A leucine on one strand of a DUF1488 family protein from Burkholderiaceae marks the site where both chains of an antibody Fv meet their target. Around it lie other strand residues, flanking loops and a helix bearing both acidic and basic side chains.

Target sequence: MSQFLAESCGVAHATIRPLNQRELTMSTAFLIFNPAPSEDGEQIGFSIAANGVDSSGFVSRSALDELAQGQIGSHLDIFERNRDRIQDVALQKWSADPSLNPVMLGDHDF

Starting Fv: VH: QVQLQESGPGLVKPSQTLSLTCSFSGFSLTTSSVQVGWIRQPSGKGLEWLAHIDYDDDKVYNPSLKSRLTISKDTSKNQVSLKITSVTAADTAVYFCAHMRKYTLIIDYWGQGTLVTVSS VL: DIQMTQSTSSLSASVGDRVTITCRASQSINKFLNWYQQKPGKAVKLLIYYASQLQSGVPSRFSGSGSGTDYTLTISSLQQEDFATYFCQQGLTELYTFGQGTKLEIK

Computed backbone of the complex, before any changes:
């Protein structure tokens, strides 16, 4: 199925088709940025840029406490030290359901 | 502190194979978010991306050069290597290795570059 | 392939000037646009990512803006150390492409 679709991908019909691997790789840029404490102080919120769609995400206090593993600093400091891991987990969750807005990350996600 | 350093032959004769090594420190090629890649710049010209490799040995090559390029890594030595076969004068350039973020496609650390001249 | 065009190859300005460098993509890149500074004999340095986000350690006189296909890098008050070549790069696909560069010469 996917092999045949890659060979015929120049046809401008079939609005619902699986993306081939090259299209998925080329179109799945994903960036988290602008982390800040939420208004209630229980989470760190962040912005998501994913392939032309802006959305948001949150990392819970319990997830940040787990990420800390005895590290000293604010929750924002812990977020920054673990940014790569938080981004990987956010990407995994968003990829499974791109309609998520916001993307919520709890301790069980880590 | 992330650092990358290129080493290469300086001078290569036409038709030979150019071999380059990137030695890096301050990170390991062991996490899924990181790639190491090669970019070159002919004198007075723009930057041209050549290839990159990740921890899982996933390799991507510039399609216009793919038949002549081989990228490889030695994770235990913190090294990434590039070979370019059948070189010509068009391959004369400064060669950079770089730390690349896999999903954001940001090149956040670059080596200082090494000049390679292809001349008879 | 996404082609990146910097139409100005060189640009002269004086210390204290406001300088704007432009970059155009051949298709919309949704703000996935990075800016780099290159000085002779030094490692290339990331300045701006995602069109407008300032990299840590970069002076605040540098800023970026743009959307769609058109992007700009601005230096609000040019300093002598800003003499360099500036490149844009699309961050949308793994087939990395760069603008041709704009050399900034300080009078």
């Amino acid at each position: 199925m996917s092999q045949f679709l890659a060979e015929s991908c120049g046809v401008a019909h079939a609005t619902i088709r699986p993306l081939n691997q090259r299209e998925l790789t080329m179109s799945t840029a994903f960036l988290i940025f602008n982390p800040a404490p939420s208004e209630d102080g229980e989470q760190i919120g962040f912005s998501i840029a994913a392939n032309g769609v802006d959305s948001s995400g949150f990392v819970s206090r319990s997830a940040l406490d787990e990420l800390a593993q005895g590290q000293i600093g604010s929750h924002l400091d812990i977020f920054e030290r673990n940014r790569d891991r938080i981004q990987d987990v956010a990407l995994q969750k968003w990829s499974a359901d791109p309609s998520l807005n916001p993307v919520m990350l709890g301790d069980h996600d880590f | 502190q992330v650092q990358l350093q290129e080493s290469g032959p300086g001078l290569v004769k036409p038709s030979q194979t150019l071999s380059l090594t990137c030695s890096f420190s301050g990170f390991s090629l062991t996490t899924s978010s990181v790639q190491v890649g090669w970019i070159r710049q002919p004198s007075g010209k723009g930057l041209e991306w050549l290839a990159h490799i990740d921890y899982d040995d996933d390799k991507v090559y510039n399609p216009s050069l793919k038949s002549r390029l081989t990228i490889s890594k030695d994770t235990s030595k913190n090294q990434v290597s590039l070979k370019i076969t059948s070189v010509t004068a068009a391959d004369t350039a400064v060669y950079f290795c770089a730390h690349m973020r896999k999903y954001t496609l940001i090149i956040d650390y670059w080596g200082q570059g090494t000049l390679v001249t292809v001349s008879s | 392939d996404i082609q990146m065009t910097q139409s100005t190859s060189s640009l002269s300005a004086s210390v204290g000037d406001r300088v704007t460098i432009t970059c155009r993509a051949s298709q919309s890149i949704n703000k996935f646009l990075n800016w780099y500074q290159q000085k002779p004999g030094k490692a290339v340095k990331l300045l701006i990512y995602y069109a407008s986000q300032l990299q840590s350690g970069v002076p605040s006189r540098f800023s970026g803006s743009g959307s769609g296909t058109d992007y700009t890098l601005t230096i609000s008050s040019l300093q002598q150390e800003d003499f360099a070549t500036y490149f844009c790069q699309q961050g949308l696909t793994e087939l990395y492409t760069f603008g041709q560069g704009t050399k900034l010469e300080i009078k």

All structures and outcomes here are computed, so experiments might show something different. Antibody residues are marked HC for heavy chain or LC for light chain, and are numbered sequentially along each chain. Unmarked residues belong to the target.

In the starting model, that leucine, Leu31, touches HC Thr104, LC Tyr49 and LC Tyr50. CDR-H3 also pairs its backbone with target Phe30 through HC Tyr103, and forms a salt bridge to target Asp84 through HC Arg101. Each round alters the current lead, initially this Fv, and is judged against it.

Round 1. Is binding lost with HC L105Y?

Prediction: No, it is gained, and by a large margin. HC Leu105 in CDR-H3 has no stable contact with the target. Tyrosine rests against target Ala29 and hydrogen bonds to the backbone of Thr28. A longer side chain with a polar tip plausibly helps in this pose by reaching a loop backbone that leucine cannot engage. This variant becomes the current lead.

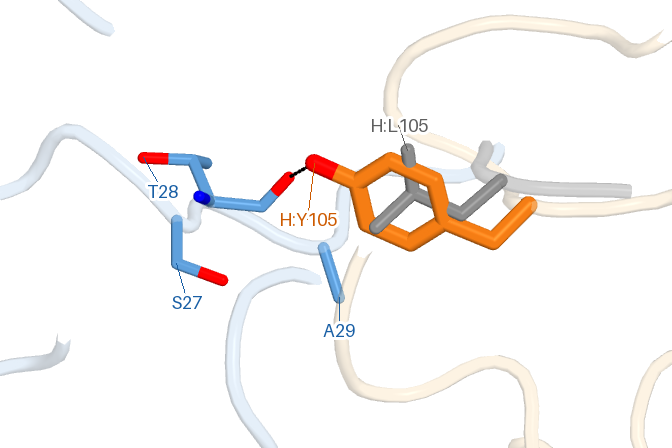
HC L105Y, with the old side chain in gray, the new one in orange, and target Ser27, Thr28 and Ala29 in blue. The close-ups each come from a single predicted structure, whose polar contacts are dashed; the text counts only contacts that most of the models share.

Round 2. Is HC Y105S affinity-enhancing, affinity-reducing or affinity-neutral?

Prediction: Affinity-reducing. Serine retains a hydroxyl but loses both the Thr28 hydrogen bond and the Ala29 contact. The pose shifts, with LC Phe32 leaving target Ala49 and LC Thr93 meeting Met26. Serine is probably too short to reach the loop in this arrangement. The current lead keeps HC Tyr105.

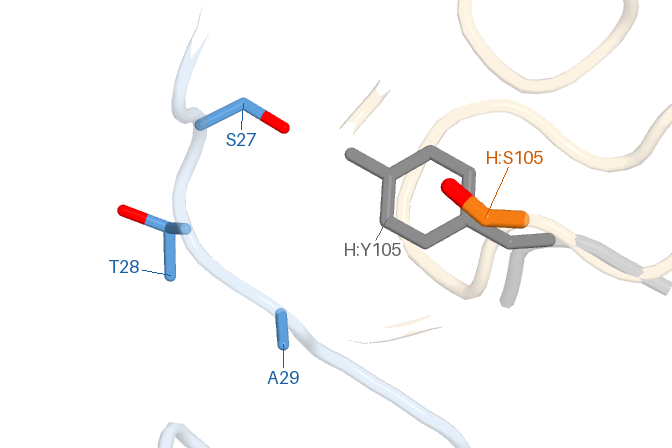
HC Y105S beside target Ser27, Thr28 and Ala29.

Round 3. Does HC S33L weaken the interaction between the antibody and the target?

Prediction: No, the interaction is essentially unaffected. HC Ser33 in CDR-H1 only grazes Asp84 and Asp88 on the target helix, whereas leucine lies against both. Elsewhere, LC Lys31 gains a salt bridge to target Asp54. A purely aliphatic group may have little to offer two carboxylates, even in closer contact. The substitution is not carried forward.

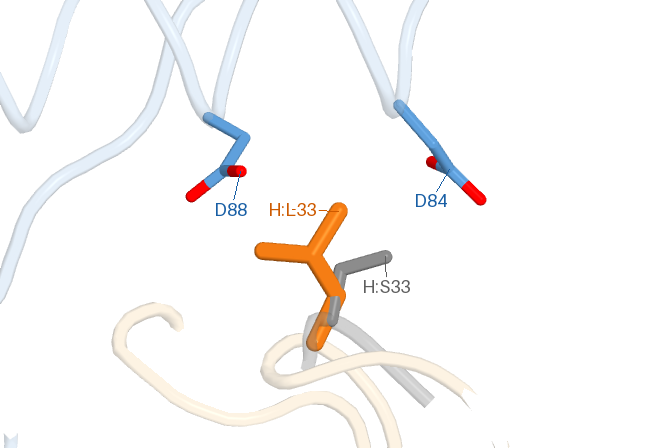
HC S33L with target Asp84 and Asp88.

Round 4. Is binding lost with HC Y103Q?

Prediction: Yes, binding declines. Like tyrosine, glutamine at this CDR-H3 position pairs its backbone with target Phe30 and touches Leu91, and it adds a contact with Thr25. The contacts alone do not explain the decline, though a flexible glutamine may fit this spot less well. The current lead is unchanged.

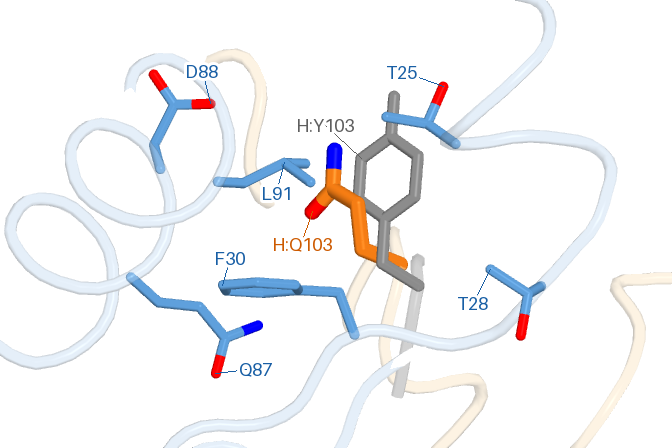
HC Y103Q among target Thr25, Thr28, Phe30, Gln87, Asp88 and Leu91.

Round 5. How would you categorise HC Y105R: affinity-enhancing, affinity-reducing or affinity-neutral?

Prediction: Affinity-neutral. Arginine gives up tyrosine's packing against target Ala29 but hydrogen bonds to the backbone of both Met26 and Thr28. LC Asn30 also gains contact with target Asn51, including a hydrogen bond to its backbone. Tyrosine and arginine share length and a hydrogen bond donor, which may be what counts in this pose. HC Tyr105 stays.

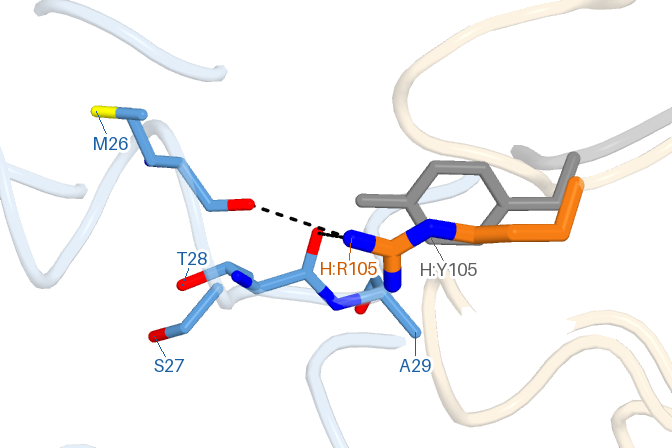
HC Y105R alongside target Met26, Ser27, Thr28 and Ala29.

Round 6. Does HC T104S weaken the interaction?

Prediction: No, the interaction tightens. This CDR-H3 residue touches target Leu31 with or without threonine's methyl group. The pose shifts, however: LC Lys31 forms a salt bridge with target Asp54, while HC Tyr105 loses its hydrogen bond to Thr28. The smaller, unbranched side chain may let the loop settle more comfortably against the strand. HC Ser104 joins HC Tyr105 in the current lead.

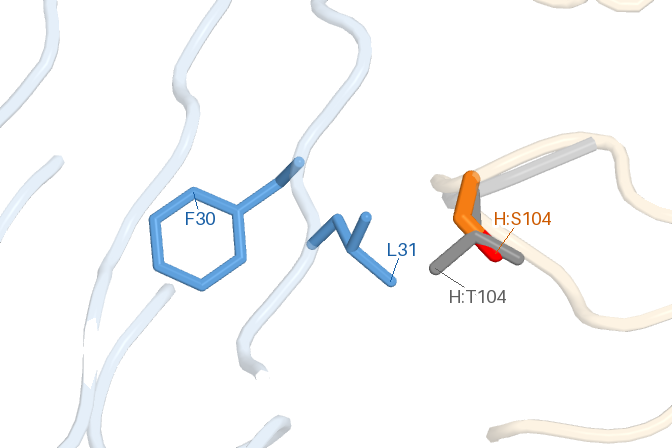
HC T104S near target Phe30 and Leu31, with the old binder laid onto the new pose.

Round 7. Is binding lost when HC V60I, LC E94N and LC L95I are made together?

Prediction: No, it is preserved. HC position 60 in CDR-H2 and LC position 95 in CDR-L3 make no lasting target contact before or after. LC Asn94 hydrogen bonds to the backbone of target Met26, where glutamate had no consistent partner, and the pose shifts. The new bond brings no evident net benefit, although individual effects cannot be separated. None of the three is kept.

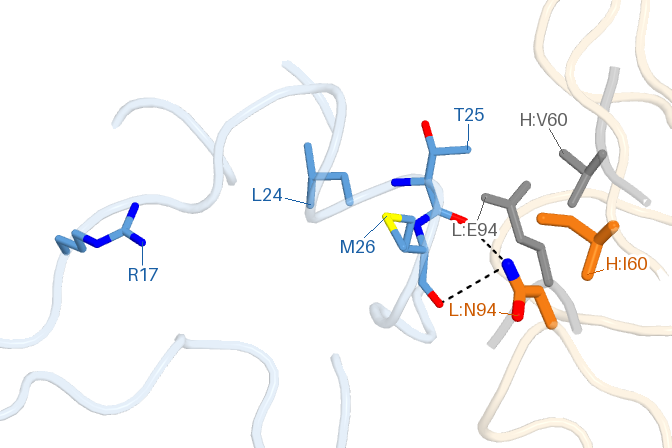
LC E94N and HC V60I, with target Arg17, Leu24, Thr25 and Met26.

Round 8. Is the combination of HC S33Y, HC K59N and HC Y103N affinity-enhancing, affinity-reducing or affinity-neutral?

Prediction: Affinity-enhancing. In the current lead, HC Ser33 touches and hydrogen bonds to target Asp84. Tyrosine trades that bond for broader packing across Asp84, Arg85 and Asp88. HC Asn103 preserves the backbone pairing with Phe30 and the contact with Leu91, while HC position 59 in CDR-H2 has no regular target partner either way. The pose shifts, and LC Tyr49 gains a hydrogen bond to target Arg83.

Better coverage of the helix is a plausible explanation, but this round cannot assign credit to one substitution. All three enter the current lead.

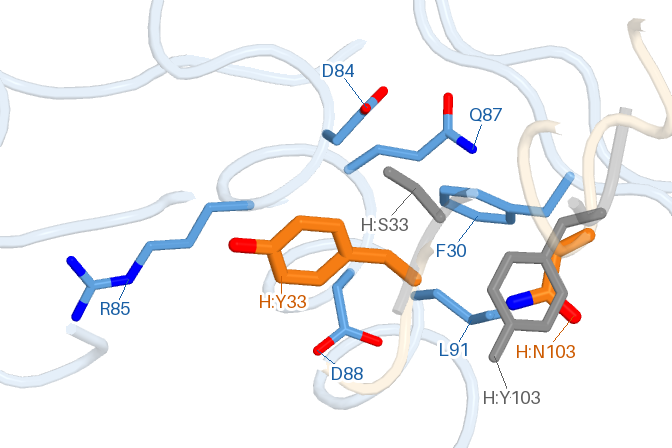
HC Y103N and HC S33Y, with target Phe30, Asp84, Arg85, Gln87, Asp88 and Leu91.

Round 9. Does LC N30Y weaken the antibody's hold on the target?

Prediction: No, the hold is about the same. LC Asn30 in CDR-L1 rests on target Gly52, and tyrosine extends the contact to Asn51. A loop of glycine and asparagine presumably offers little hydrophobic surface for a ring to bury. The current lead retains LC Asn30.

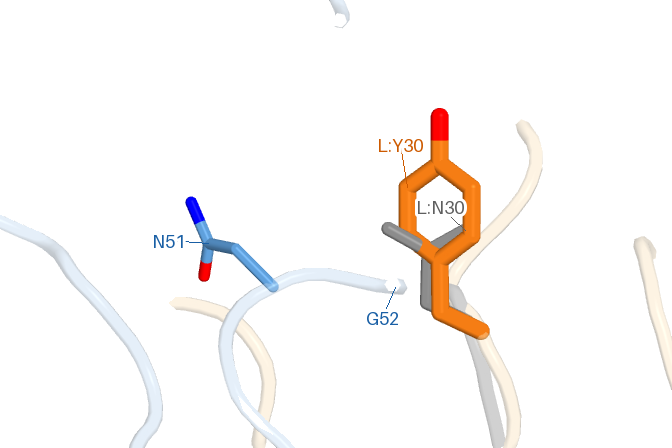
LC N30Y next to target Asn51 and Gly52.

Round 10. Is binding lost with HC K102T?

Prediction: No, it is preserved. HC Lys102 in CDR-H3 only brushes target Gln87, whereas the threonine variant makes a backbone hydrogen bond to it. Meanwhile, HC Asp108 comes close to the similarly charged target Asp84. The bond and the repulsion may offset each other, or this side chain may simply matter little. HC Lys102 stays.

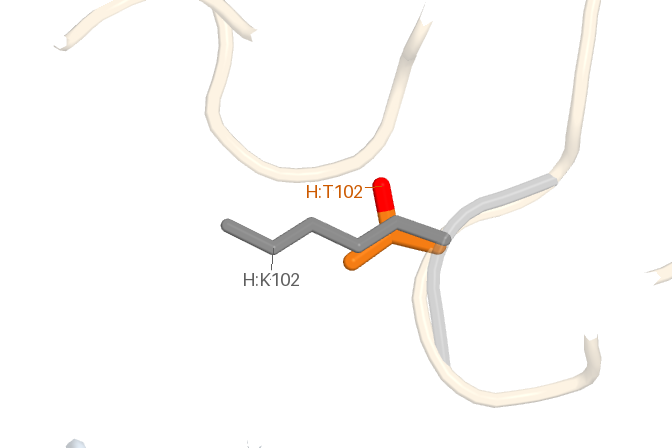
HC K102T, with no target residue near enough to be drawn.

Round 11. Which describes HC S104I: affinity-enhancing, affinity-reducing or affinity-neutral?

Prediction: Affinity-reducing, and strongly so. Serine touches target Leu31, while isoleucine also presses against Phe30 and Gln87. These extra contacts probably reflect crowding beside the backbone pairing between HC Asn103 and Phe30. Together with round 6, this suggests a tight space that suits serine better than a beta-branched residue, despite its hydrophobic neighbours. HC Ser104 is retained.

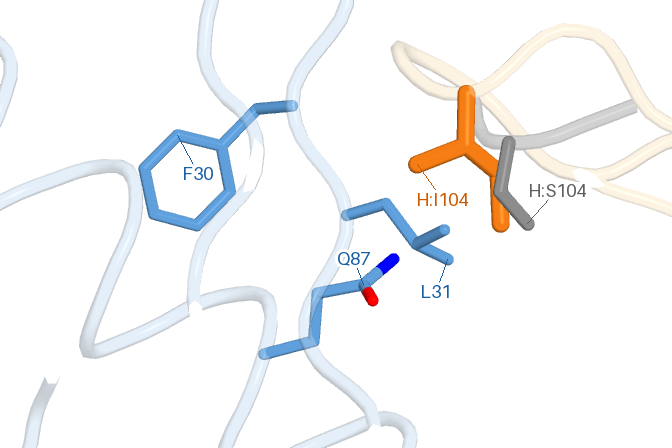
HC S104I with target Phe30, Leu31 and Gln87.

Round 12. Does HC Y33N weaken the interaction?

Prediction: Yes, it weakens the interaction. Asparagine still touches target Asp84 but no longer reaches Arg85 or Asp88, and LC Tyr49 loses its hydrogen bond to Arg83. This single substitution supports a contribution from HC Tyr33. Since leucine offered no advantage over serine in round 3, a broad ring with a polar tip may suit this charged helix better than aliphatic bulk does. The tyrosine stays.

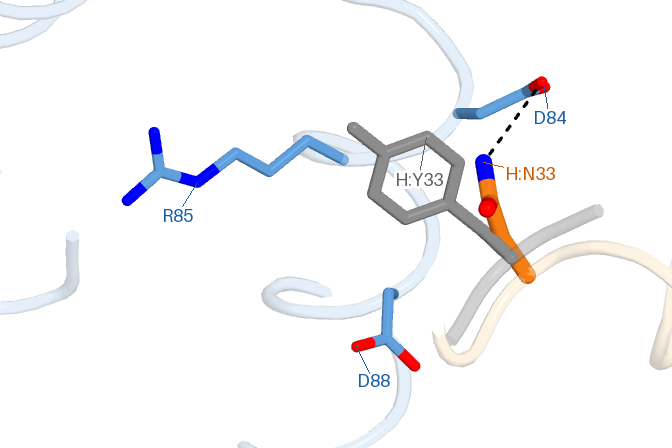
HC Y33N beside target Asp84, Arg85 and Asp88.

Round 13. Is binding lost with HC R101Y?

Prediction: Yes, binding declines. HC Arg101 in CDR-H3 forms a salt bridge with target Asp84, although it also lies near the positive Arg83. Tyrosine removes both charge interactions and merely rests against Asp84. HC Asn103 gains hydrogen bonds to the backbone of target Thr25 and Thr28, while the bond from LC Tyr49 to Arg83 disappears. The salt bridge appears to be worth more than the nearby repulsion costs, and the current lead keeps its arginine.

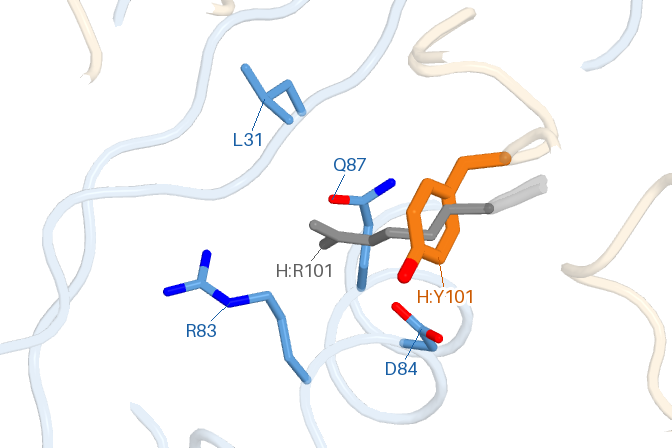
HC R101Y among target Leu31, Arg83, Asp84 and Gln87.

Round 14. Taken together, are HC S104T, LC F32Y and LC Y49W affinity-enhancing, affinity-reducing or affinity-neutral?

Prediction: Affinity-reducing, by a large margin. HC Thr104 touches target Leu31 as serine does. In CDR-L1, LC Tyr32 keeps phenylalanine's contacts with Ala29 and Ala49, adds Leu31, and hydrogen bonds to the backbone of Asn51 and Gly52. In the framework, LC Trp49 moves onto target Phe33, giving up tyrosine's Leu31 contact and Arg83 hydrogen bond. Elsewhere, HC Tyr105 gains contact with Ser27 and Thr28, and LC Gln53 bonds to Asn34.

Reversing round 6 and disturbing the packing around Leu31 may both contribute, but their shares are unknown. The current lead takes none of these substitutions.

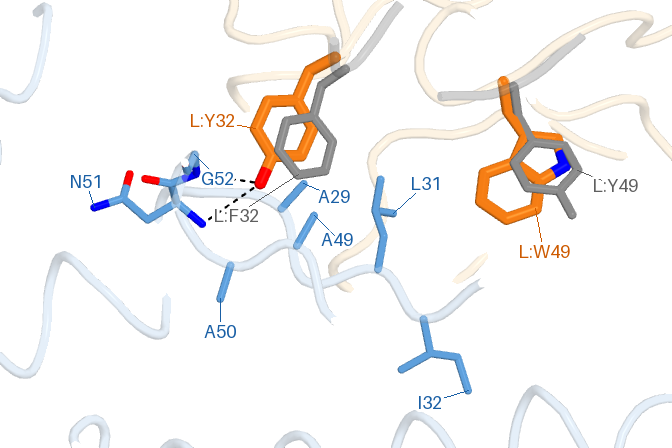
LC F32Y and LC Y49W near target Ala29, Leu31, Ala49, Asn51 and Gly52, with the old binder laid onto the new pose.

Round 15. Does HC Y105G weaken the interaction?

Prediction: No, the interaction is essentially unaffected. Glycine loses the contact with target Ala29, and LC Tyr49 loses its bond to Arg83, but HC Ile106 now meets Leu31 and HC Arg101 lies against Arg83.

The contrast with serine in round 2 may come from the changed background. HC Tyr105 lost its Thr28 hydrogen bond in round 6, so there may be less to give up, and glycine may let CDR-H3 repack in compensation. The current lead is unchanged.

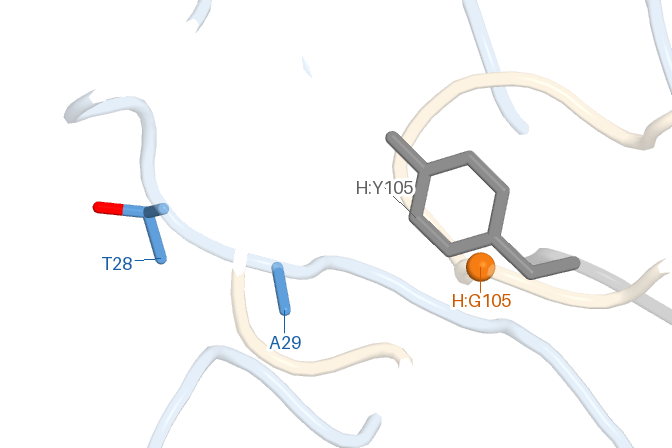
HC Y105G with target Thr28 and Ala29.

The best design overall is the lead from round 8, carrying HC S33Y, K59N, Y103N, T104S and L105Y with an unchanged LC. It is predicted to bind far better than the starting Fv, with moderate confidence in the modelled interface.

Final Fv: VH: QVQLQESGPGLVKPSQTLSLTCSFSGFSLTTSYVQVGWIRQPSGKGLEWLAHIDYDDDNVYNPSLKSRLTISKDTSKNQVSLKITSVTAADTAVYFCAHMRKNSYIIDYWGQGTLVTVSS VL: DIQMTQSTSSLSASVGDRVTITCRASQSINKFLNWYQQKPGKAVKLLIYYASQLQSGVPSRFSGSGSGTDYTLTISSLQQEDFATYFCQQGLTELYTFGQGTKLEIK

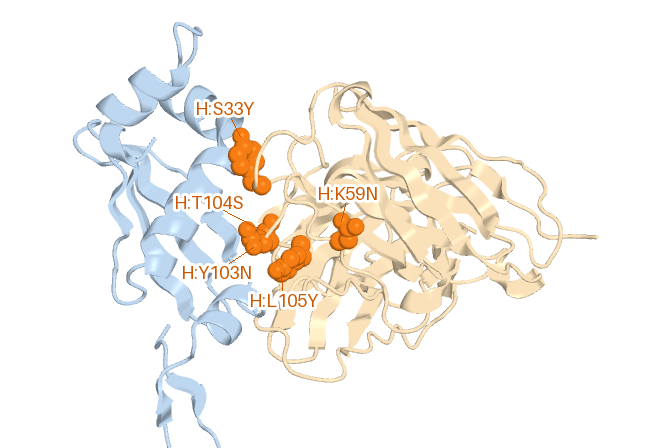
The whole final complex, with the target in pale blue, the antibody in pale orange and side chains that differ from the start as orange spheres.

Against this target, the predictions favor a CDR-H3 that fits closely along the strand at Phe30 and Leu31, with a small serine at HC 104. HC 103 supplies the backbone pairing, and tyrosine and asparagine both appear there in leading designs, while glutamine fares worse than tyrosine. On the target helix, the predictions favor arginine at HC 101 to pair with Asp84 and tyrosine at HC 33 to span Asp84, Arg85 and Asp88. At HC 105, a long hydrogen bond donor is favored in the early pose, though the later lead tolerates glycine.

The best model also keeps LC Phe32, LC Tyr49 and LC Tyr50 over the hydrophobic patch of target Ala29, Leu31, Phe33 and Ala49, although none is varied alone. The predictions argue against branched bulk at HC 104, shrinking HC Tyr33 to asparagine or giving up the Asp84 salt bridge. Extra contacts from LC 30, LC 94 or HC 102 bring no evident predicted gain, so the fit along the strand and helix deserves attention first.